# PaaI family thioesterase from Chloroflexota: nanobody binder design

Target, PaaI family thioesterase: MKELKAREKDEPIASFLEMRLVEFSPGYAKVKMPVKKEYLNFNGYIFGGIIMSLVDQAFAYATNSLNFPSVASQINIHFIAAPEVGDDLIGECRVLKNGRRVAVSEMTVSGKGGKLIAKATGTTIPVGNSGGG

Starting nanobody: QVQLVESGGGLVQAGGSLRLSCAASGRTFSRLIIAWFRQAPGKEREFVAAVLRKGNTFYADSVKGRFTISRDNAKNTVFLQMNSLKPEDTAVYYCAAFDVDDDSLVADIEKYWGQGTQVTVSS

Folding the sequences together gives this model.
Amino acid sequence: MKELKAREKDEPIASFLEMRLVEFSPGYAKVKMPVKKEYLNFNGYIFGGIIMSLVDQAFAYATNSLNFPSVASQINIHFIAAPEVGDDLIGECRVLKNGRRVAVSEMTVSGKGGKLIAKATGTTIPVGNSGGG
Amino acid sequence: QVQLVESGGGLVQAGGSLRLSCAASGRTFSRLIIAWFRQAPGKEREFVAAVLRKGNTFYADSVKGRFTISRDNAKNTVFLQMNSLKPEDTAVYYCAAFDVDDDSLVADIEKYWGQGTQVTVSS
Repeated sequence: MKELKAREKDEPIASFLEMRLVEFSPGYAKVKMPVKKEYLNFNGYIFGGIIMSLVDQAFAYATNSLNFPSVASQINIHFIAAPEVGDDLIGECRVLKNGRRVAVSEMTVSGKGGKLIAKATGTTIPVGNSGGG
Repeated sequence: QVQLVESGGGLVQAGGSLRLSCAASGRTFSRLIIAWFRQAPGKEREFVAAVLRKGNTFYADSVKGRFTISRDNAKNTVFLQMNSLKPEDTAVYYCAAFDVDDDSLVADIEKYWGQGTQVTVSS
């Protein structure tokens, strides 16, 4: 296996959830995902894990754009409001600090009209550094 | 400190191909992240494709499968191969370089822009 670079089409979970990279620059990513009825629990609320998956995708794009490969160490998320079926969710990640040993990021999920659905912070650790060598 | 010169734009019929080039100078090329952005009249500049220092690539959904970005560190050049062009791809294409230092605030990342090259896709 040559490199860790995977084509976005080779991520079954991203294709399954219909996530699309909409905006990108080093340290920033915006990913769109539709809310489908299949994502709801028996109470009619979207599973928190689905929202977390969108956060994690934006987080991965943004952090790996600065220091590749980087792996997630921690994500802390607050679920603030429920989206509606038929909405497009917007996951955003901004890397705040790109440190040698740890990077710190903030993430949001917003729905129709800019409604705040979730807010998160996270840390990543670069794993391909040759600084020891 | 980094200078970027785009070339390869022009007029092409729908379904055709173009190859854009971005030549960089003034800084060690291999540490730069290079991206293409485009701007159609009356629209905001939008991301097209990026190639990271280690060669990893990212694409906007609207061009995935049709465009390929690559870099040649020996020639200090990034390429954007654009196939299956559509009228909606008509825009000025800008090369951008991002000089990302370790242990830095992302707000302080230095960004460099070329002057742009026009791509026009006729129906």

Every structure and every binding outcome on this page is computed, not measured, so read each one as a prediction. Residues are numbered sequentially along each chain as shown.

## Ser104 to Thr

Predicted affinity for the Ser104 to Thr variant stays the same. Ser104 sits in CDR3 of the binder, where its backbone pairs with the backbone of the target's Asn98. Thr104 keeps that pairing, and the backbone of the neighboring binder residue Asp101 gains a hydrogen bond to Asn98 as well. Ser and Thr are both small and carry a hydroxyl, and the contact here runs through the backbone, which probably explains why the swap matters so little. The starting design remains the baseline.

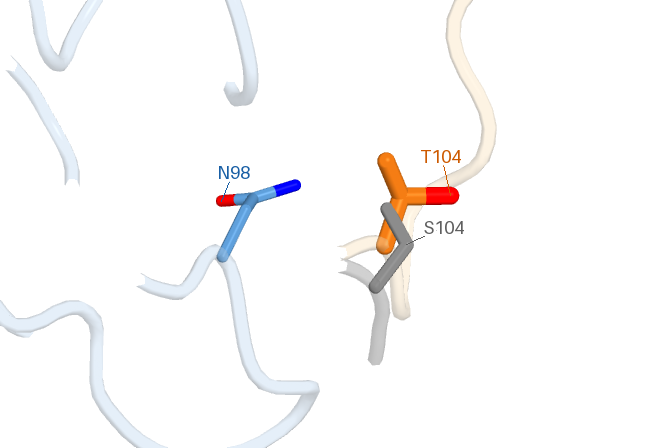
Close-up of Ser104 to Thr beside the target's Asn98, with the old side chain in gray, the new one in orange and the target's residues in blue. The close-ups each come from a single predicted structure, whose polar contacts are dashed; some don't hold up in repeat predictions, and the text doesn't count them.

## Thr57 to Glu with Ser104 to Gly

It would seem that Thr57 to Glu with Ser104 to Gly leaves predicted affinity for the target where it was. Thr57, in CDR2, has no steady contact with the target in the baseline. Glu57 reaches the target's Lys5 and rests against it, a pairing of opposite charges. In CDR3, Gly104 holds the same backbone pairing with Asn98 that Ser104 has, even with no side chain at all. Elsewhere on the binder, Phe47 picks up the target's Leu21 and Glu23, and Phe58 picks up Glu8. None of this shows up as a net gain, and because the two edits arrive together, a benefit from one could be hiding a cost from the other. The starting design is still the baseline.

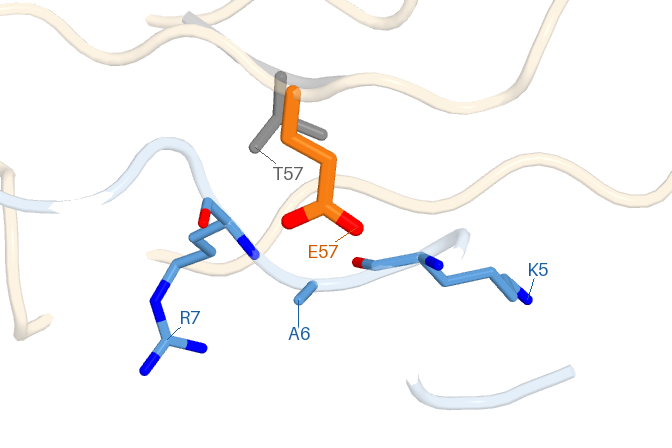
Close-up of Thr57 to Glu near the target's Lys5, Ala6 and Arg7.

## Phe58 to Glu with Val106 to Pro

Following Phe58 to Glu with Val106 to Pro, this binder is predicted to bind the target as tightly as the baseline. Phe58 is a CDR2 residue lying against two aromatic residues of the target, Phe24 and Tyr61. Glu58 still touches both, though it replaces an aromatic ring with a charged chain. In CDR3, Val106 packs against the target's Val95, while Pro106 gives that up for a slight brush with Leu96. The binder's Leu52 gains contact with Phe24, which may offset some of the loss. The contacts do not fully explain the level result, and the pair cannot be separated. The baseline does not change.

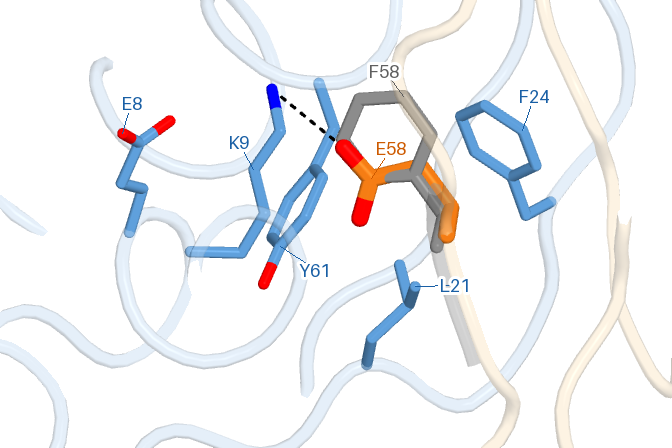
Close-up of Phe58 to Glu near the target's Glu8, Lys9, Leu21, Phe24 and Tyr61.

## Leu105 to Trp

Predicted affinity for the Leu105 to Trp variant stays the same. In the baseline, Leu105 in CDR3 only grazes the target's Leu96 and Lys97. Trp105 settles firmly against both, and the neighboring Val106 gains a backbone-to-backbone hydrogen bond with Leu96. On paper that is a richer interface, yet the prediction does not reward it. The lesson is a general one: added contact is not the same as added affinity, and the contacts alone do not say what cancels the gain. The starting design stays in place as the baseline.

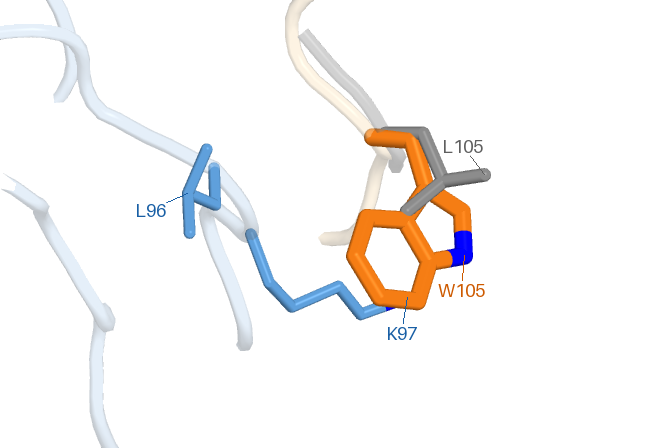
Close-up of Leu105 to Trp against the target's Leu96 and Lys97.

## Asn56 to Tyr

It would seem that Asn56 to Tyr leaves predicted affinity for the target where it was. Asn56 is in CDR2 and packs on the target's Phe68. Tyr56 packs on the same residue, now with an aromatic ring facing another aromatic ring instead of a small polar amide. That looks like a better chemical match, but the binder touches the same target residue before and after, which may be why little changes. The starting design carries on as the baseline.

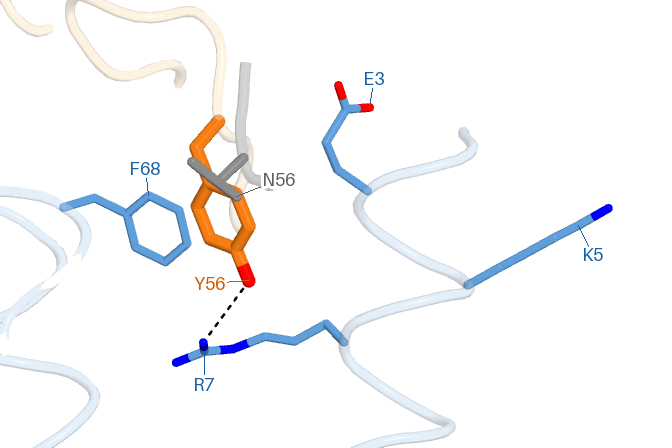
Close-up of Asn56 to Tyr near the target's Glu3, Lys5, Arg7 and Phe68.

## Thr57 to Asn

Following Thr57 to Asn, this binder is predicted to bind the target more tightly than the baseline. The edited CDR2 position has no steady contact with the target either before or after, so any benefit must be indirect. Around it, the binder's Phe47 gains the target's Leu21, Lys54 takes up packing on Phe68 as Asn56 lets go of it, and Val106 forms a backbone-to-backbone hydrogen bond with Leu96. The Phe47 and Val106 contacts also appear in earlier candidates that gain nothing, so they do not settle the matter, and the cause stays open. Asn57 is carried forward into the new baseline.

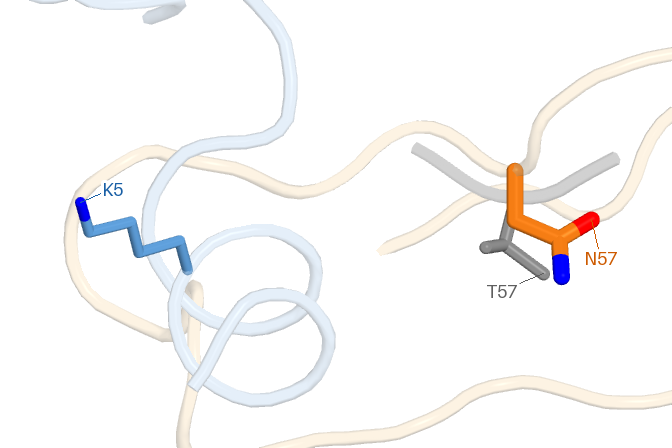
Close-up of Thr57 to Asn near the target's Lys5.

## Tyr59 to Lys

Predicted affinity for the Tyr59 to Lys variant goes down. Tyr59, in CDR2, lies at the margin of the interface and lightly touches the target's Leu21. Lys59 touches Leu21 just as lightly and comes near Glu8, whose charge is opposite, but the contact is too slight to count as a salt bridge. Nearby, the binder's Lys54 trades its packing on Phe68 for a side-chain hydrogen bond to that residue's backbone, Asn56 returns to Phe68, and Phe58 gains Asn64. One likely reason for the drop is that a charged chain suits the greasy Leu21 less well than an aromatic ring does. The baseline, with Asn57, is kept.

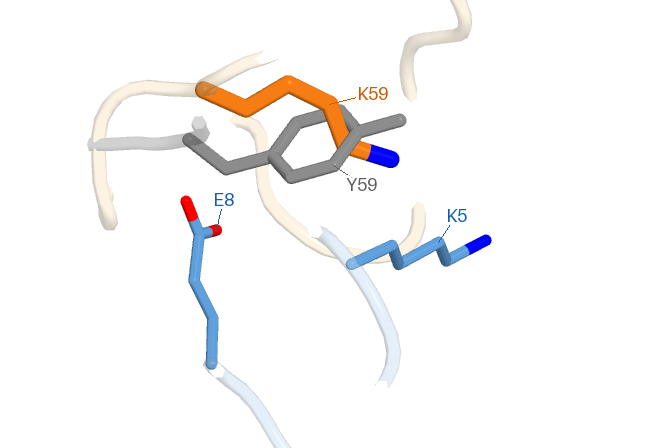
Close-up of Tyr59 to Lys near the target's Lys5 and Glu8.

## Lys54 to Arg with Phe58 to Leu

It would seem that Lys54 to Arg with Phe58 to Leu leaves predicted affinity for the target far lower. In the baseline, Lys54 packs on the target's Phe68, and Phe58 packs on Phe24, Tyr61 and Ser65. For the edited binder, the model does not settle on a reliable placement, so there are no new contacts to compare. Arg keeps the positive charge of Lys, and Leu keeps the greasy character of Phe while losing its ring, so neither swap is drastic on its face. Which of the two does the damage, or whether it takes both, cannot be told from this candidate. The baseline stands.

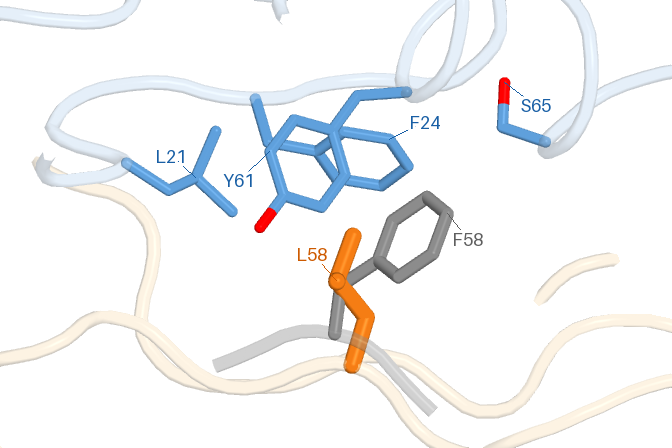
Close-up of Phe58 to Leu near the target's Leu21, Phe24, Tyr61 and Ser65.

## Ile109 to Arg

Following Ile109 to Arg, this binder is predicted to bind the target far less tightly than the baseline. Ile109 is a CDR3 residue that lightly touches the target's Pro26 and Leu66, both nonpolar. With Arg109 the modelled complex has no dependable arrangement, so the new side chain's surroundings cannot be read. The probable reason is polarity: a long, charged chain takes the place of a compact, greasy one beside greasy neighbors. The baseline is unchanged.

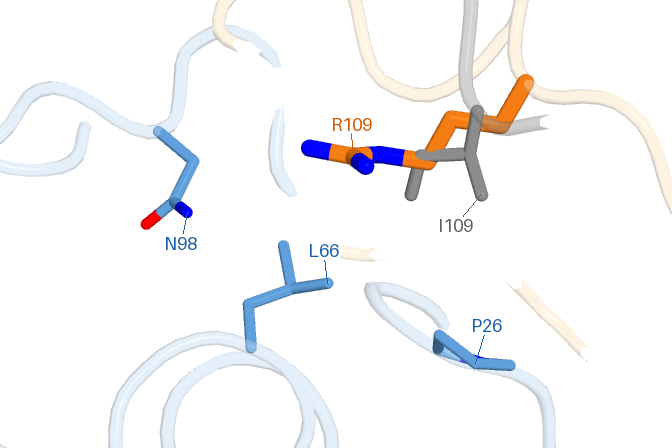
Close-up of Ile109 to Arg near the target's Pro26, Leu66 and Asn98.

## Lys54 to Ile with Ser104 to His

Predicted affinity for the Lys54 to Ile with Ser104 to His variant goes down by a large margin. Lys54 in CDR2 packs on the target's Phe68, and Ser104 in CDR3 pairs with Asn98 through its backbone. Once again the model cannot place the edited binder with any confidence, so the fate of both contacts is unknown. Ile54 removes a positive charge, and His104 puts a ring where Ser, Thr and Gly have all been modelled without harm. Either change could be at fault, and this candidate does not separate them. The baseline holds.

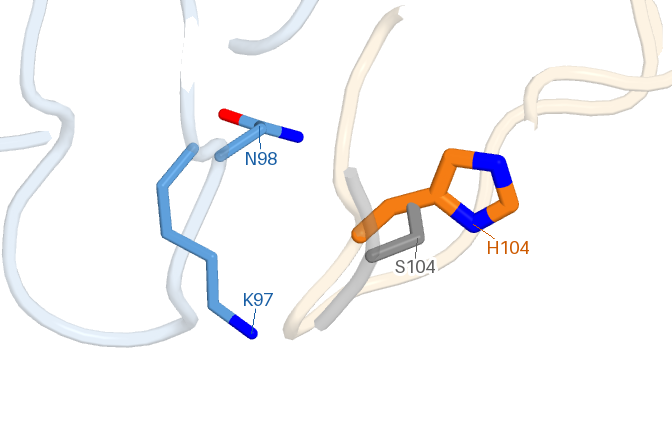
Close-up of Ser104 to His near the target's Lys97 and Asn98.

## Phe58 to Ile with Ser104 to Thr

It would seem that Phe58 to Ile with Ser104 to Thr leaves predicted affinity for the target higher. Ile58 stays packed on the target's Phe24 and Tyr61, though it gives up Ser65, and the binder's Phe47 loses Leu21. Thr104 preserves the backbone pairing with Asn98. Ile is smaller than Phe but still nonpolar, which plausibly suits the greasy, aromatic pair it faces. Ser104 to Thr makes no difference by itself on the starting design, which points toward position 58, but the baseline has changed since then and the credit stays shared. Ile58 and Thr104 join Asn57 in the new baseline.

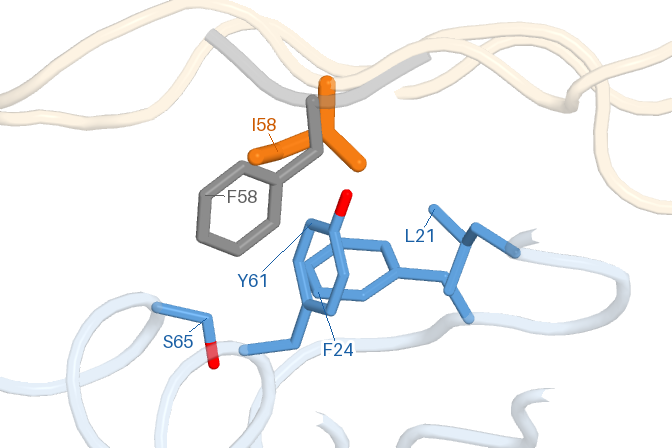
Close-up of Phe58 to Ile near the target's Leu21, Phe24, Tyr61 and Ser65.

## Asn56 to Pro

Following Asn56 to Pro, this binder is predicted to bind the target more tightly than the baseline. In this baseline, Asn56 has drifted from Phe68 and only grazes the target's Arg7. Pro56 packs on Phe68 instead, placing a nonpolar side chain against an aromatic one. That probably helps, but it is not the whole story, since Tyr56 also packs on Phe68 and brings no gain on the starting design. Pro56 is carried forward alongside Asn57, Ile58 and Thr104.

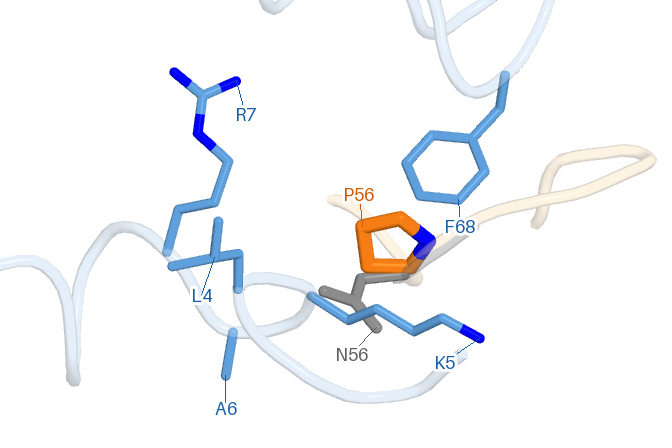
Close-up of Asn56 to Pro near the target's Leu4, Lys5, Ala6, Arg7 and Phe68.

## Ile33 to Leu

Predicted affinity for the Ile33 to Leu variant goes down. Ile33, in CDR1, packs on the target's Pro26. Leu33 keeps that contact and adds Ser65, but the binder's Phe98 loses its hold on Ser25. The two side chains are equally greasy and contain the same atoms, differing only in where they branch, so the drop probably reflects shape and not polarity. The baseline is retained.

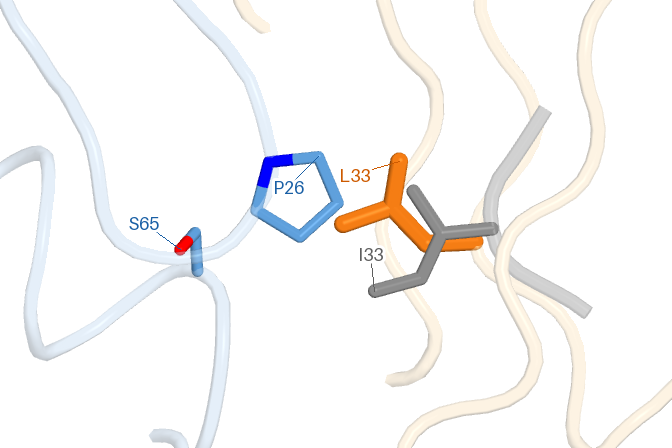
Close-up of Ile33 to Leu near the target's Pro26 and Ser65.

## Val106 to Trp

It would seem that Val106 to Trp leaves predicted affinity for the target far lower. Val106, in CDR3, packs on the target's Val95 and Leu96 and shares a backbone-to-backbone hydrogen bond with Leu96. Trp106 keeps all of that, spreads onto Gly27, Tyr28 and Arg94, and forms side-chain hydrogen bonds to the backbone of Pro26 and Gly27. The cost appears elsewhere on the binder: Phe47 exchanges Glu23 for Leu21, Leu52 loses Phe24, and Asp61 loses its backbone pairing with Leu21. A likely reading is that so large a side chain disturbs the rest of the interface. The baseline remains.

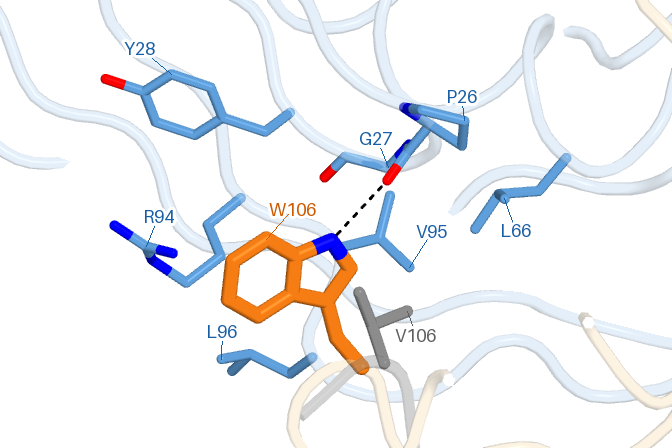
Close-up of Val106 to Trp near the target's Pro26, Gly27, Tyr28, Leu66, Arg94, Val95 and Leu96.

## Gly55 to Met

Following Gly55 to Met, this binder is predicted to bind the target far less tightly than the baseline. Gly55, in CDR2, merely brushes the target's Phe68. Met55 packs on both Phe68 and Asn64, so the local contacts improve while the prediction collapses. The contacts do not explain this, though Gly has no side chain, and a long one may be more than this spot can take. The baseline is kept.

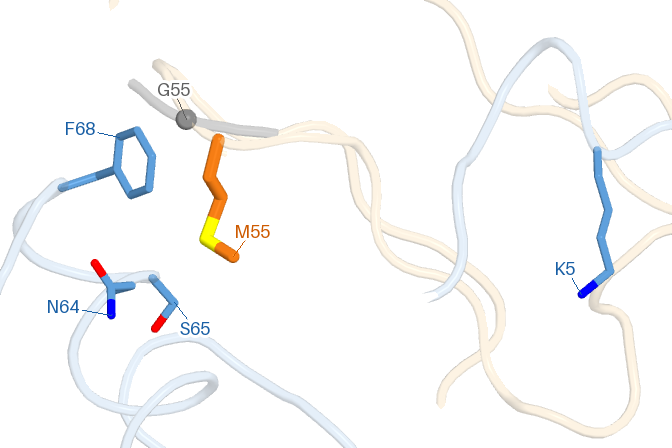
Close-up of Gly55 to Met near the target's Lys5, Asn64, Ser65 and Phe68.

## The best design

The best design is the last baseline, which differs from the start by Asn56 to Pro, Thr57 to Asn, Phe58 to Ile and Ser104 to Thr. It is predicted to bind far more tightly than the starting nanobody.

Best nanobody: QVQLVESGGGLVQAGGSLRLSCAASGRTFSRLIIAWFRQAPGKEREFVAAVLRKGPNIYADSVKGRFTISRDNAKNTVFLQMNSLKPEDTAVYYCAAFDVDDDTLVADIEKYWGQGTQVTVSS

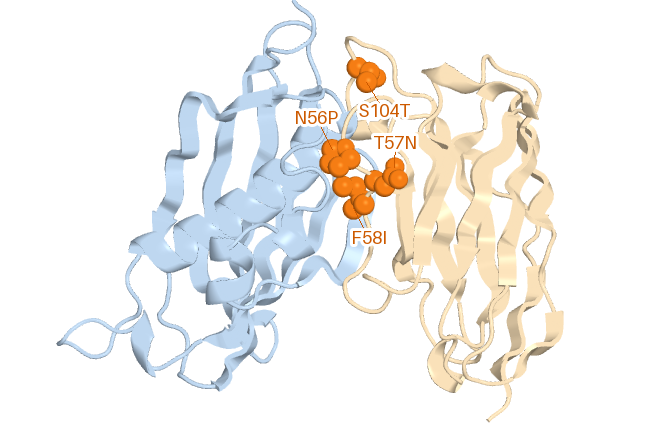
The whole final complex, with the target in pale blue, the binder in pale orange and the side chains that differ from the start as orange spheres.

## What this target wants from a binder

The predictions favor a mostly greasy CDR2 set against the target's Phe24, Tyr61 and Phe68. In the best design, Ala50, Leu52 and Ile58 cover Phe24, and Pro56 sits on Phe68. Position 58 seems to like a nonpolar side chain, with Ile in the best design, but Glu is tolerated alongside another edit and Leu fails alongside one, so the preference is tentative. Asn is favored at 57 for reasons the contacts do not reveal.

In CDR1 and CDR3, Ile33 and Phe98 hold Pro26, Val100 covers Leu66, and Val106 covers Val95 and Leu96. Compact, nonpolar side chains are the safer choice at 33 and 106, where Leu and Trp respectively are predicted to weaken binding. Ile109 is best left greasy.

Polar contacts frame this core. Asp103 forms a salt bridge with the target's Lys97, the side chain of Arg53 bonds to the backbone of Leu66, and the backbones of residues 104 and 61 pair with Asn98 and Leu21. Position 104 accepts small residues, while His there is suspect only in company with a change at Lys54. Lys54 itself is worth keeping for now, since both candidates that alter it fare far worse, each with a second edit attached.

The predictions advise against a charged side chain at 59 or 109, and against bulk at 55 or 106. They also caution against judging a design by how much it touches: Trp105, Trp106 and Met55 all gain local contact, and none is predicted to improve binding.